How can a nanobody grip a mostly helical patch where greasy methionines, leucines and valine lie among polar groups and charges of both signs? It must cover the nonpolar surface while giving any polar group it buries a partner to replace water. The target here is a sulfurtransferase TusA family protein from an Acetobacteraceae bacterium. Every structure, gain, loss and tie described is a computational estimate, not a measurement.

Target sequence: MLSFMPHHTPKNIPTAFLDARKLRCPMPSVHLRMKLDHLVPGQTLEMLGCGETALSNAKTLLAMLHYPAPETLSHDTKTDEWKILIPAKRA

Starting nanobody: QVQLVESGGGLVQPGGRLRLSCAASGFTGRILIMQWYRQSPGTERELVAAIFIDVGFADYGDSVKGRFTISRDNAKTTVYLEMNSLKPEDTATYYCSALVRRPEYWGRGTQVTVSS

Here is the predicted structure of the unmutated complex.
């Protein structure tokens, strides 16, 4: 019997989102760490941020937590805004 | 009971140094992050440093980067804030906080005053 309702589908895990563009260091790193801790298994995360320091810190933190390298989706050189896709942590 | 106890504050001249300590006790869950905030009267609280307990990664606010160092004692769940090249602008009550999965825990603070 297929009892699952359409509003809950285990095969469709939406990408989580974190907008850290208005946060000052170390808040982007803190928010990222807490967000990662609350992801469900297999969930990816898109993160928005600003500045090379915050980006470098995010990449370093992810590497130290054994995440795969994030993919840079965009980096606007005028505003120094960036968007990265953080893959799910391997099982 | 869960407790965070700050110590090491005091009066120091400009250019001086202090080391603050934050001792955590009574935690049954894993502490993910320990942090130092500061607040002067009439201002909003500022997060100045964070250390990610499990991996040792540290990050800092721009106003203190290069002058302050956060570190941990792995065995005792104690973190330190080594403050160098202190300025009058660093005058504040310094609070320790700990982030676990859900609740944020705070100490009662320690005063740091920097004056001529």
């Amino acid at each position: 019997m297929l009892s699952f309702m359409p509003h809950h589908t285990p095969k469709n895990i939406p990408t989580a989102f974190l907008d850290a563009r208005k946060l000052r260091c170390p808040m982007p790193s803190v928010h990222l760490r807490m967000k990662l801790d609350h992801l469900v298994p297999g969930q990816t995360l898109e993160m928005l941020g600003c500045g090379e320091t915050a980006l470098s810190n995010a990449k370093t933190l992810l590497a130290m937590l054994h995440y795969p390298a994030p993919e840079t989706l965009s980096h606007d050189t005028k505003t120094d805004e960036w968007k990265i896709l953080i893959p799910a942590k391997r099982a | 009971q869960v407790q965070l106890v700050e110590s090491g504050g005091g009066l120091v001249q400009p250019g001086g140094r202090l080391r603050l300590s934050c001792a955590a006790s009574g935690f049954t869950g894993r502490i993910l992050i320990m942090q130092w905030y500061r607040q002067s009267p009439g201002t909003e609280r500022e997060l100045v440093a964070a250390i990610f307990i499990d991996v040792g990664f540290a990050d800092y606010g721009d106003s203190v980067k290069g002058r302050f160092t956060i570190s941990r004692d792995n065995a005792k769940t104690t973190v330190y804030l080594e403050m160098n090249s202190l300025k009058p602008e660093d005058t504040a009550t310094y609070y320790c906080s700990a982030l676990v999965r859900r609740p944020e825990y705070w100490g009662r603070g320690t005063q740091v005053t920097v004056s001529s």

Numbering runs sequentially along each chain and follows no antibody scheme. All substitutions are in the binder, and each candidate is compared with the parent, the best design so far.

What does D59→S do in CDR2, where the aspartate lies against the target's P26 and S29 and hydrogen bonds to its S29 and N57? Computed binding goes down. Serine keeps only the P26 contact, probably being too short to reach the polar partners, and binder L32 loses touch with target M34.

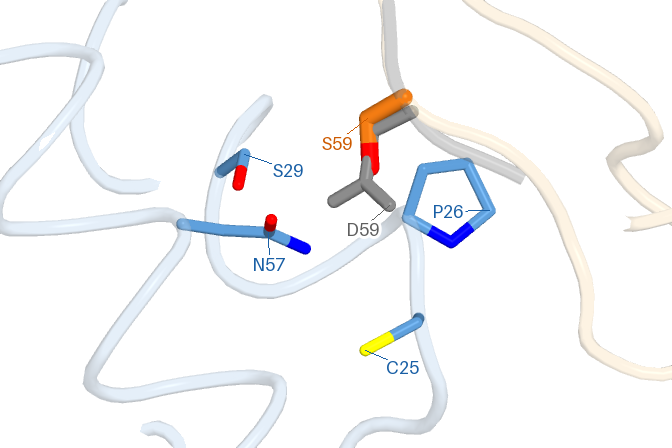
D59→S near target C25, P26, S29 and N57, with the old side chain gray, the new one orange and target residues blue. Each close-up shows one of several predicted models, with close polar atoms joined by dashes; the discussion ignores those that don't recur across predictions.

How does G29→S fare, at a CDR1 glycine with no lasting target contact? The modelled interaction is about the same, and the parent stays. The serine finds no partner either, so its hydroxyl apparently adds little.

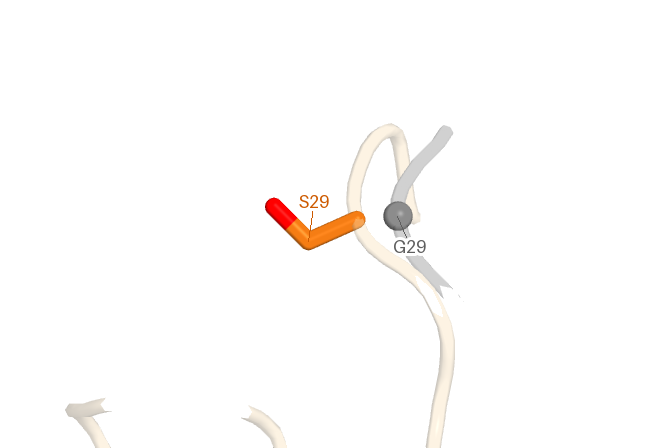
G29→S, with no target residue near enough to draw.

What happens with D59→N, which swaps the aspartate bonded to target S29 and N57 for its neutral amide? It is expected to hurt. No reliable pose emerges, so the new contacts are unknown. Since the two side chains are similar in size, the carboxylate's charge or its ability to accept hydrogen bonds may be what matters.

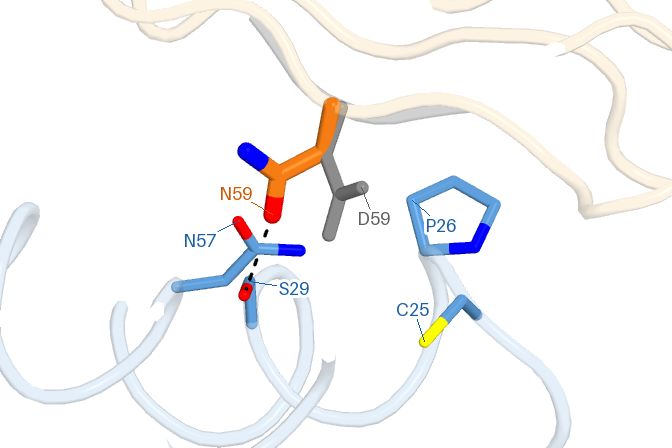
D59→N near target C25, P26, S29 and N57.

What follows from D54→I together with R102→Y? The CDR2 aspartate forms a salt bridge with target R33, while the CDR3 arginine has no persistent contact. Computed binding falls sharply, and the complex cannot be modelled with confidence. Losing the salt bridge is a plausible cause, but the two substitutions cannot be separated.

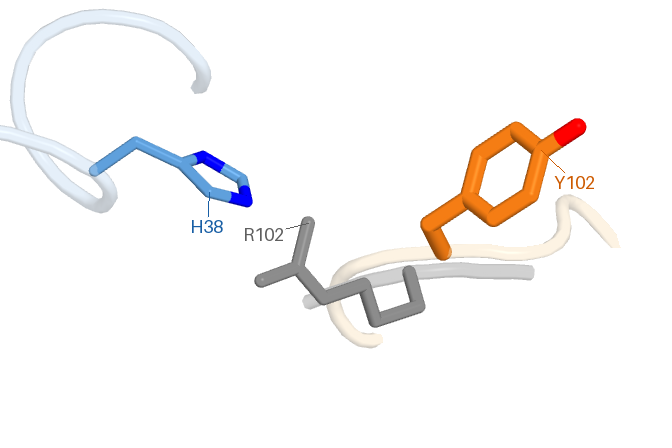
R102→Y near target H38, with the variant laid onto the parent's pose.

Does P103→S matter, given that this CDR3 proline makes no stable contact with the target? The modelled interaction gets stronger, and this candidate becomes the parent. Serine makes no such contact either, but binder V55 now reaches target L65, while binder D59 keeps its hydrogen bond to target S29 with less packing there. Removing proline's backbone constraint may let the loops settle differently, though the contacts give no direct explanation.

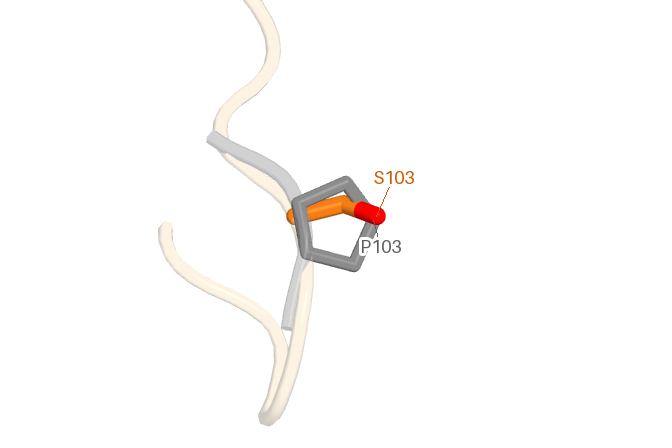
P103→S, with no target residue close enough to show.

What comes of L32→H in CDR1, where the leucine now rests against target D37? Computed binding holds roughly level, so leucine stays. Histidine hydrogen bonds to D37 and touches target R33, but binder I33 loses target V30. The gain and loss may cancel.

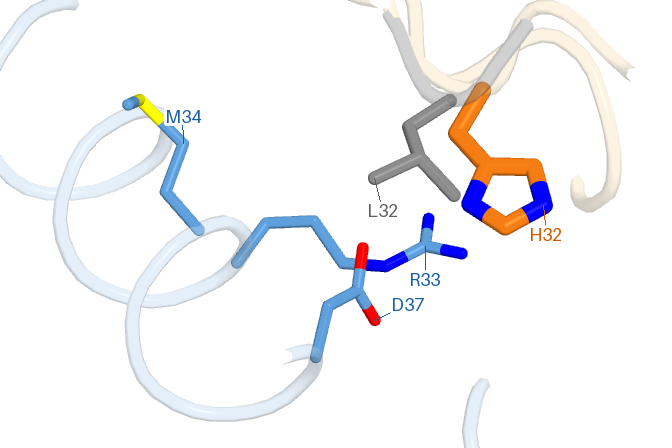
L32→H beside target R33, M34 and D37.

How does the interface take A50→H, at a CDR2 alanine that sits against target P26? The modelled interaction gets weaker. Histidine touches both P26 and V30 of the target, yet binder L32 parts from target D37, and binder I33 from target R33 and M34. The larger ring probably props CDR1 away from the helix.

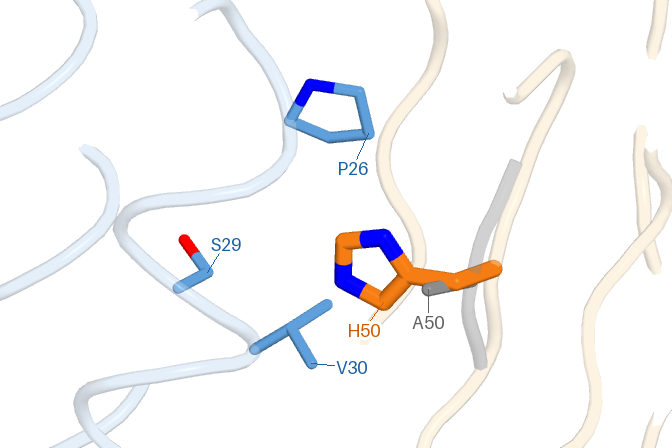
A50→H beside target P26, S29 and V30.

What is the effect of I33→V, trimming a CDR1 side chain that meets target V30, R33 and M34? The substitution is expected to hurt. Valine holds none of these contacts steadily, which suggests that isoleucine's extra carbon is needed to span the gap.

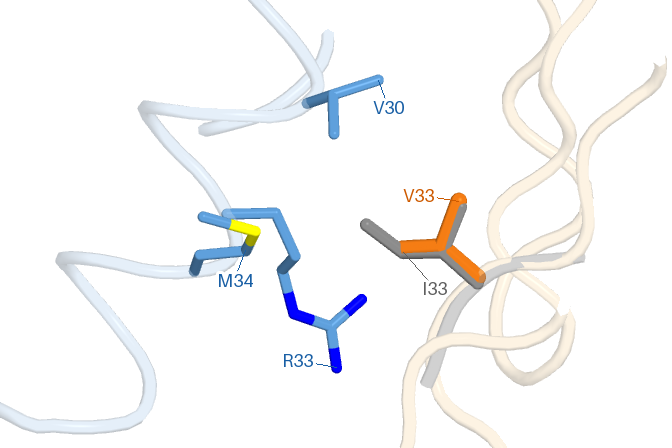
I33→V facing target V30, R33 and M34.

How does F57→H perform in CDR2, where the phenyl ring spreads across target S29, N57, T60, L61 and M64? Computed binding drops. Histidine keeps T60, L61 and M64 but misses the rest. Binder D59 moves against target N57, and binder I33 loses target M34. A smaller, more polar ring likely covers this partly greasy surface less well.

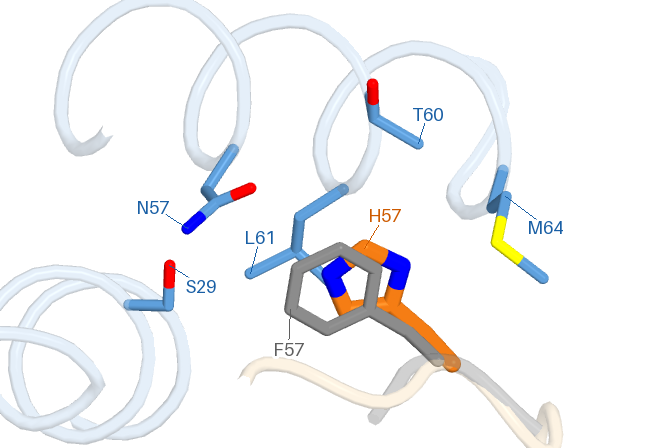
F57→H among target S29, N57, T60, L61 and M64.

What about L32→R, replacing the leucine next to target D37 with a positive side chain? This is expected to help, and the candidate becomes the parent. Arginine forms a salt bridge with D37. That pairing seems to outweigh both the nearby positive charge of target R33 and a lost contact between binder L99 and target M34.

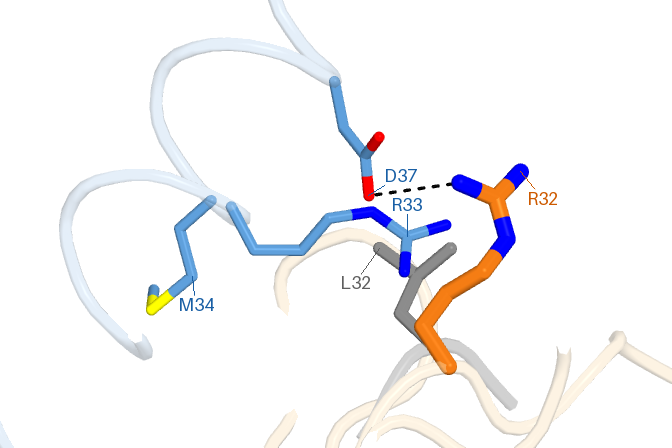
L32→R near target R33, M34 and D37.

What happens with F52→L, at a CDR2 ring that contacts target S29, V30, R33 and L61? The modelled interaction gets much weaker. Leucine retains only R33 and L61, and binder D59 loses its hydrogen bond to target S29. Being hydrophobic is apparently not enough: the broad ring may both fill the space and keep its neighbours aligned.

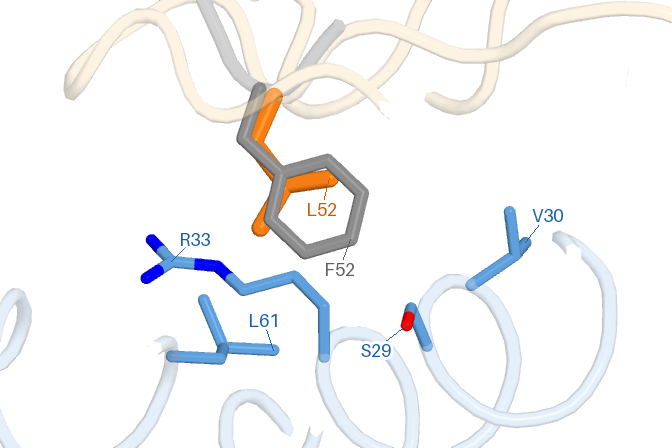
F52→L among target S29, V30, R33 and L61.

Where do F52→E and F57→N lead when combined? Between them, these rings cover the target's S29, V30, R33, N57, T60, L61 and M64. Computed binding goes down steeply, with no trustworthy pose. Polar side chains probably leave the nonpolar surface poorly covered, although the share due to each substitution is unknown.

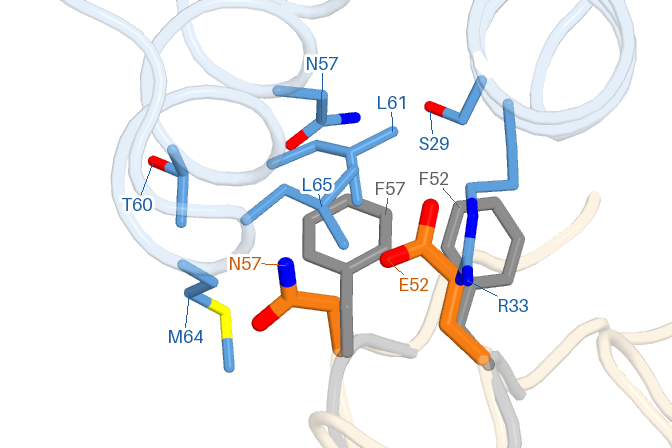
F52→E and F57→N laid onto the parent's pose, near target S29, R33, N57, T60, L61, M64 and L65.

How does D59→Y compare with the aspartate, which touches target P26 and hydrogen bonds to target S29 and N57? It is expected to hurt badly. Tyrosine lies against all of them but bonds only to S29. Binder L47, V55 and F57 also lose target M27, L65 and S29, respectively. The bulky ring likely shifts the interface and, like serine and asparagine, lacks the carboxylate.

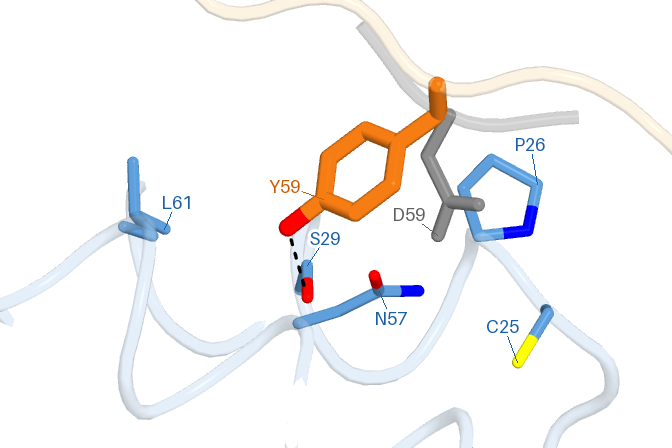
D59→Y near target C25, P26, S29, N57 and L61.

What do R32→K and L99→F do together? The arginine pairs with target D37 close to target R33, and the CDR3 leucine only grazes target V30 and M34. Computed binding goes up, and both substitutions pass into the parent. Phenylalanine settles against M34, while lysine remains near R33 without a salt bridge in this model. Better coverage of the methionine is a plausible reason, but neither substitution can be credited alone.

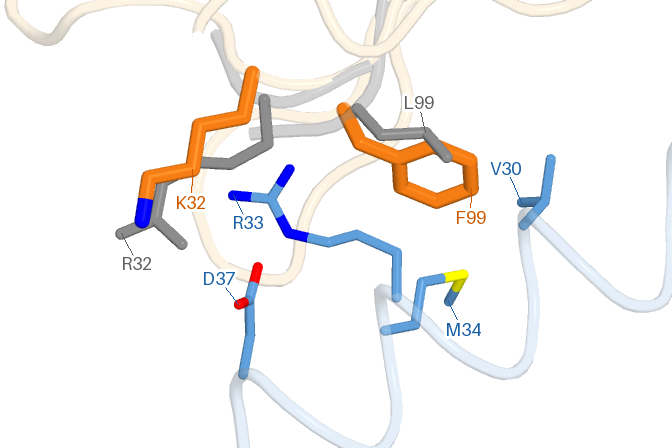
R32→K and L99→F near target V30, R33, M34 and D37.

What results from Q35→I with D54→W? The CDR1 glutamine just brushes target V30, and the aspartate pairs with target R33. The modelled interaction weakens greatly, and no dependable pose is found. Removing the acid at 54 again coincides with a large predicted loss, but again a second substitution clouds the cause.

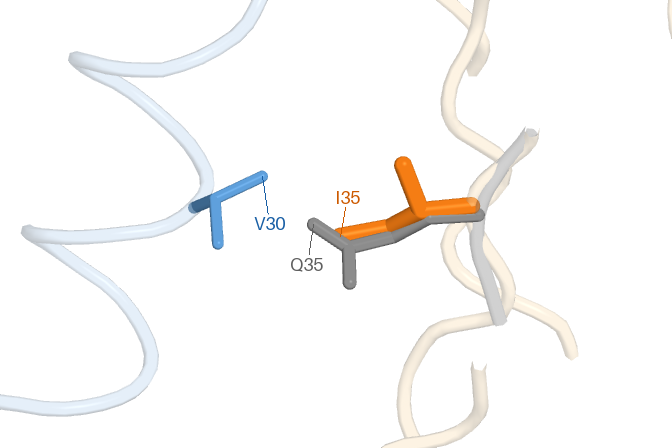
Q35→I near target V30.

What does F57→G do to a position whose ring contacts target S29, N57, T60, L61 and M64? Computed binding goes far down. Glycine is left with only a faint touch on M64, and binder D59 sits less closely against target S29. The loss exceeds the one seen with histidine, consistent with a need for a large nonpolar surface here.

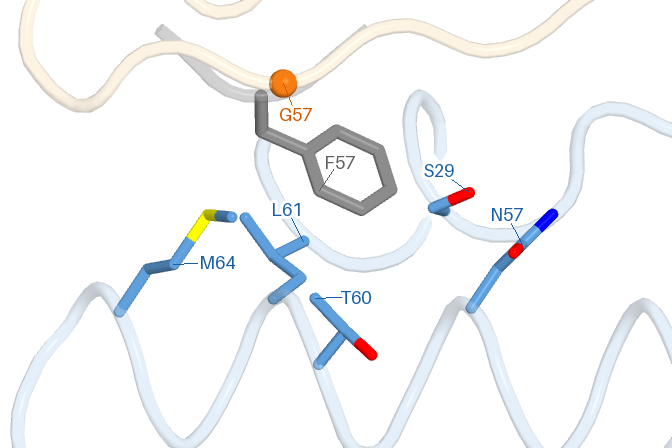
F57→G beside target S29, N57, T60, L61 and M64.

How does V55→I fare in CDR2, where valine lies against target M64 and L65? The modelled interaction gets stronger, making this candidate the parent. Isoleucine has the same partners, so no new contact explains the gain. Its extra carbon may simply fit these greasy side chains more snugly.

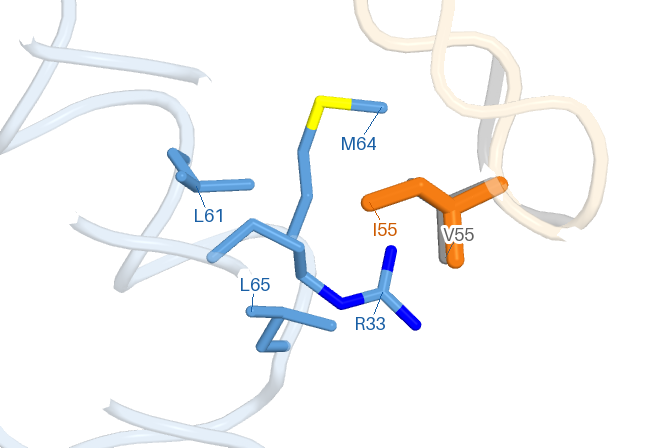
V55→I near target R33, L61, M64 and L65.

What is the result of V100→G, at a CDR3 valine with no regular target contact? Computed binding is essentially unchanged, and valine stays. Glycine has no lasting contact either. A hydrogen bond that the parent now makes from binder R102 to target H38 disappears, suggesting that this bond contributes little.

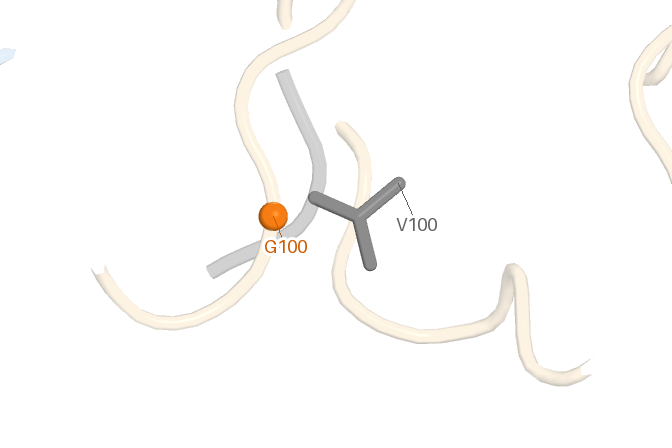
V100→G, with no target residue within drawing distance.

What happens with K32→L, which restores the starting residue where the parent's lysine now forms a salt bridge with target D37, close to target R33? It is expected to hurt, so lysine stays. Leucine only skims those residues, and the bond from binder R102 to target H38 is lost. As with the earlier arginine, a positive charge facing D37 seems preferable to a hydrocarbon.

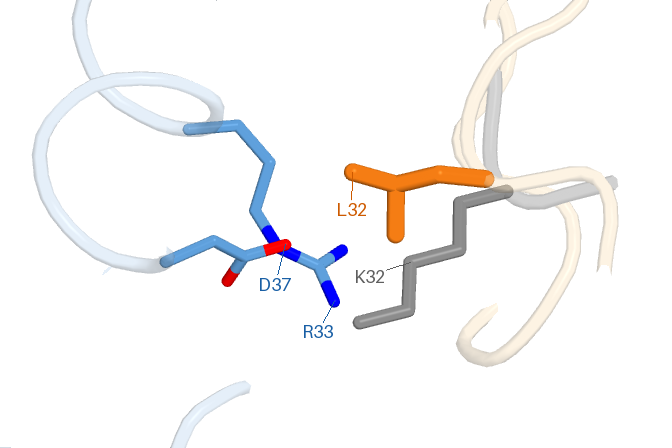
K32→L near target R33 and D37.

The best design overall is the V55→I candidate, which also carries L32→K, L99→F and P103→S relative to the start. Its computed binding is far stronger than the starting nanobody's, and its interface is predicted with confidence.

Final sequence: QVQLVESGGGLVQPGGRLRLSCAASGFTGRIKIMQWYRQSPGTERELVAAIFIDIGFADYGDSVKGRFTISRDNAKTTVYLEMNSLKPEDTATYYCSAFVRRSEYWGRGTQVTVSS

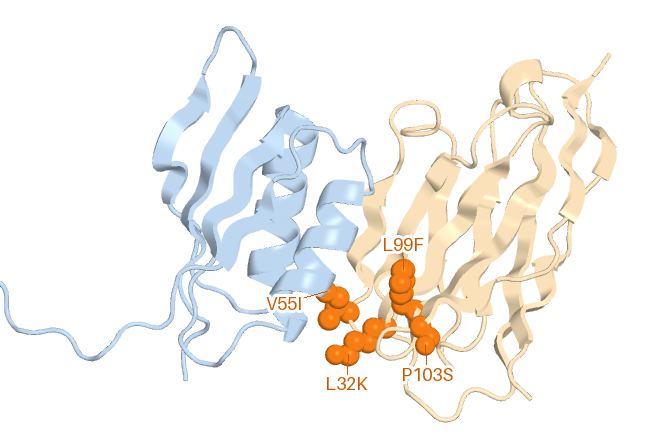
The whole final complex, with the target pale blue, the binder pale orange and side chains that differ from the start as orange spheres.

For this target, the predictions favor a hydrophobic core built on CDR2. Binder F52 covers target S29, V30, R33 and L61, binder F57 extends across to target T60 and M64, and isoleucine at 55 meets target M64 and L65. Binder I33 and F99 cover target M34, although F99 was introduced only alongside another substitution. Small A50 and framework L47 sit against target P26.

Around that core, the predictions favor matched polar groups: aspartate at binder 59 for target S29 and N57, lysine or arginine at 32 for target D37, and probably aspartate at 54 for target R33. Serine is preferred to proline at 103, seemingly for indirect reasons. The changes to avoid are shrinking the side chains at 33, 52 or 57, making the aromatic positions polar, crowding position 50, and giving up the acid at 59 or, less certainly, at 54.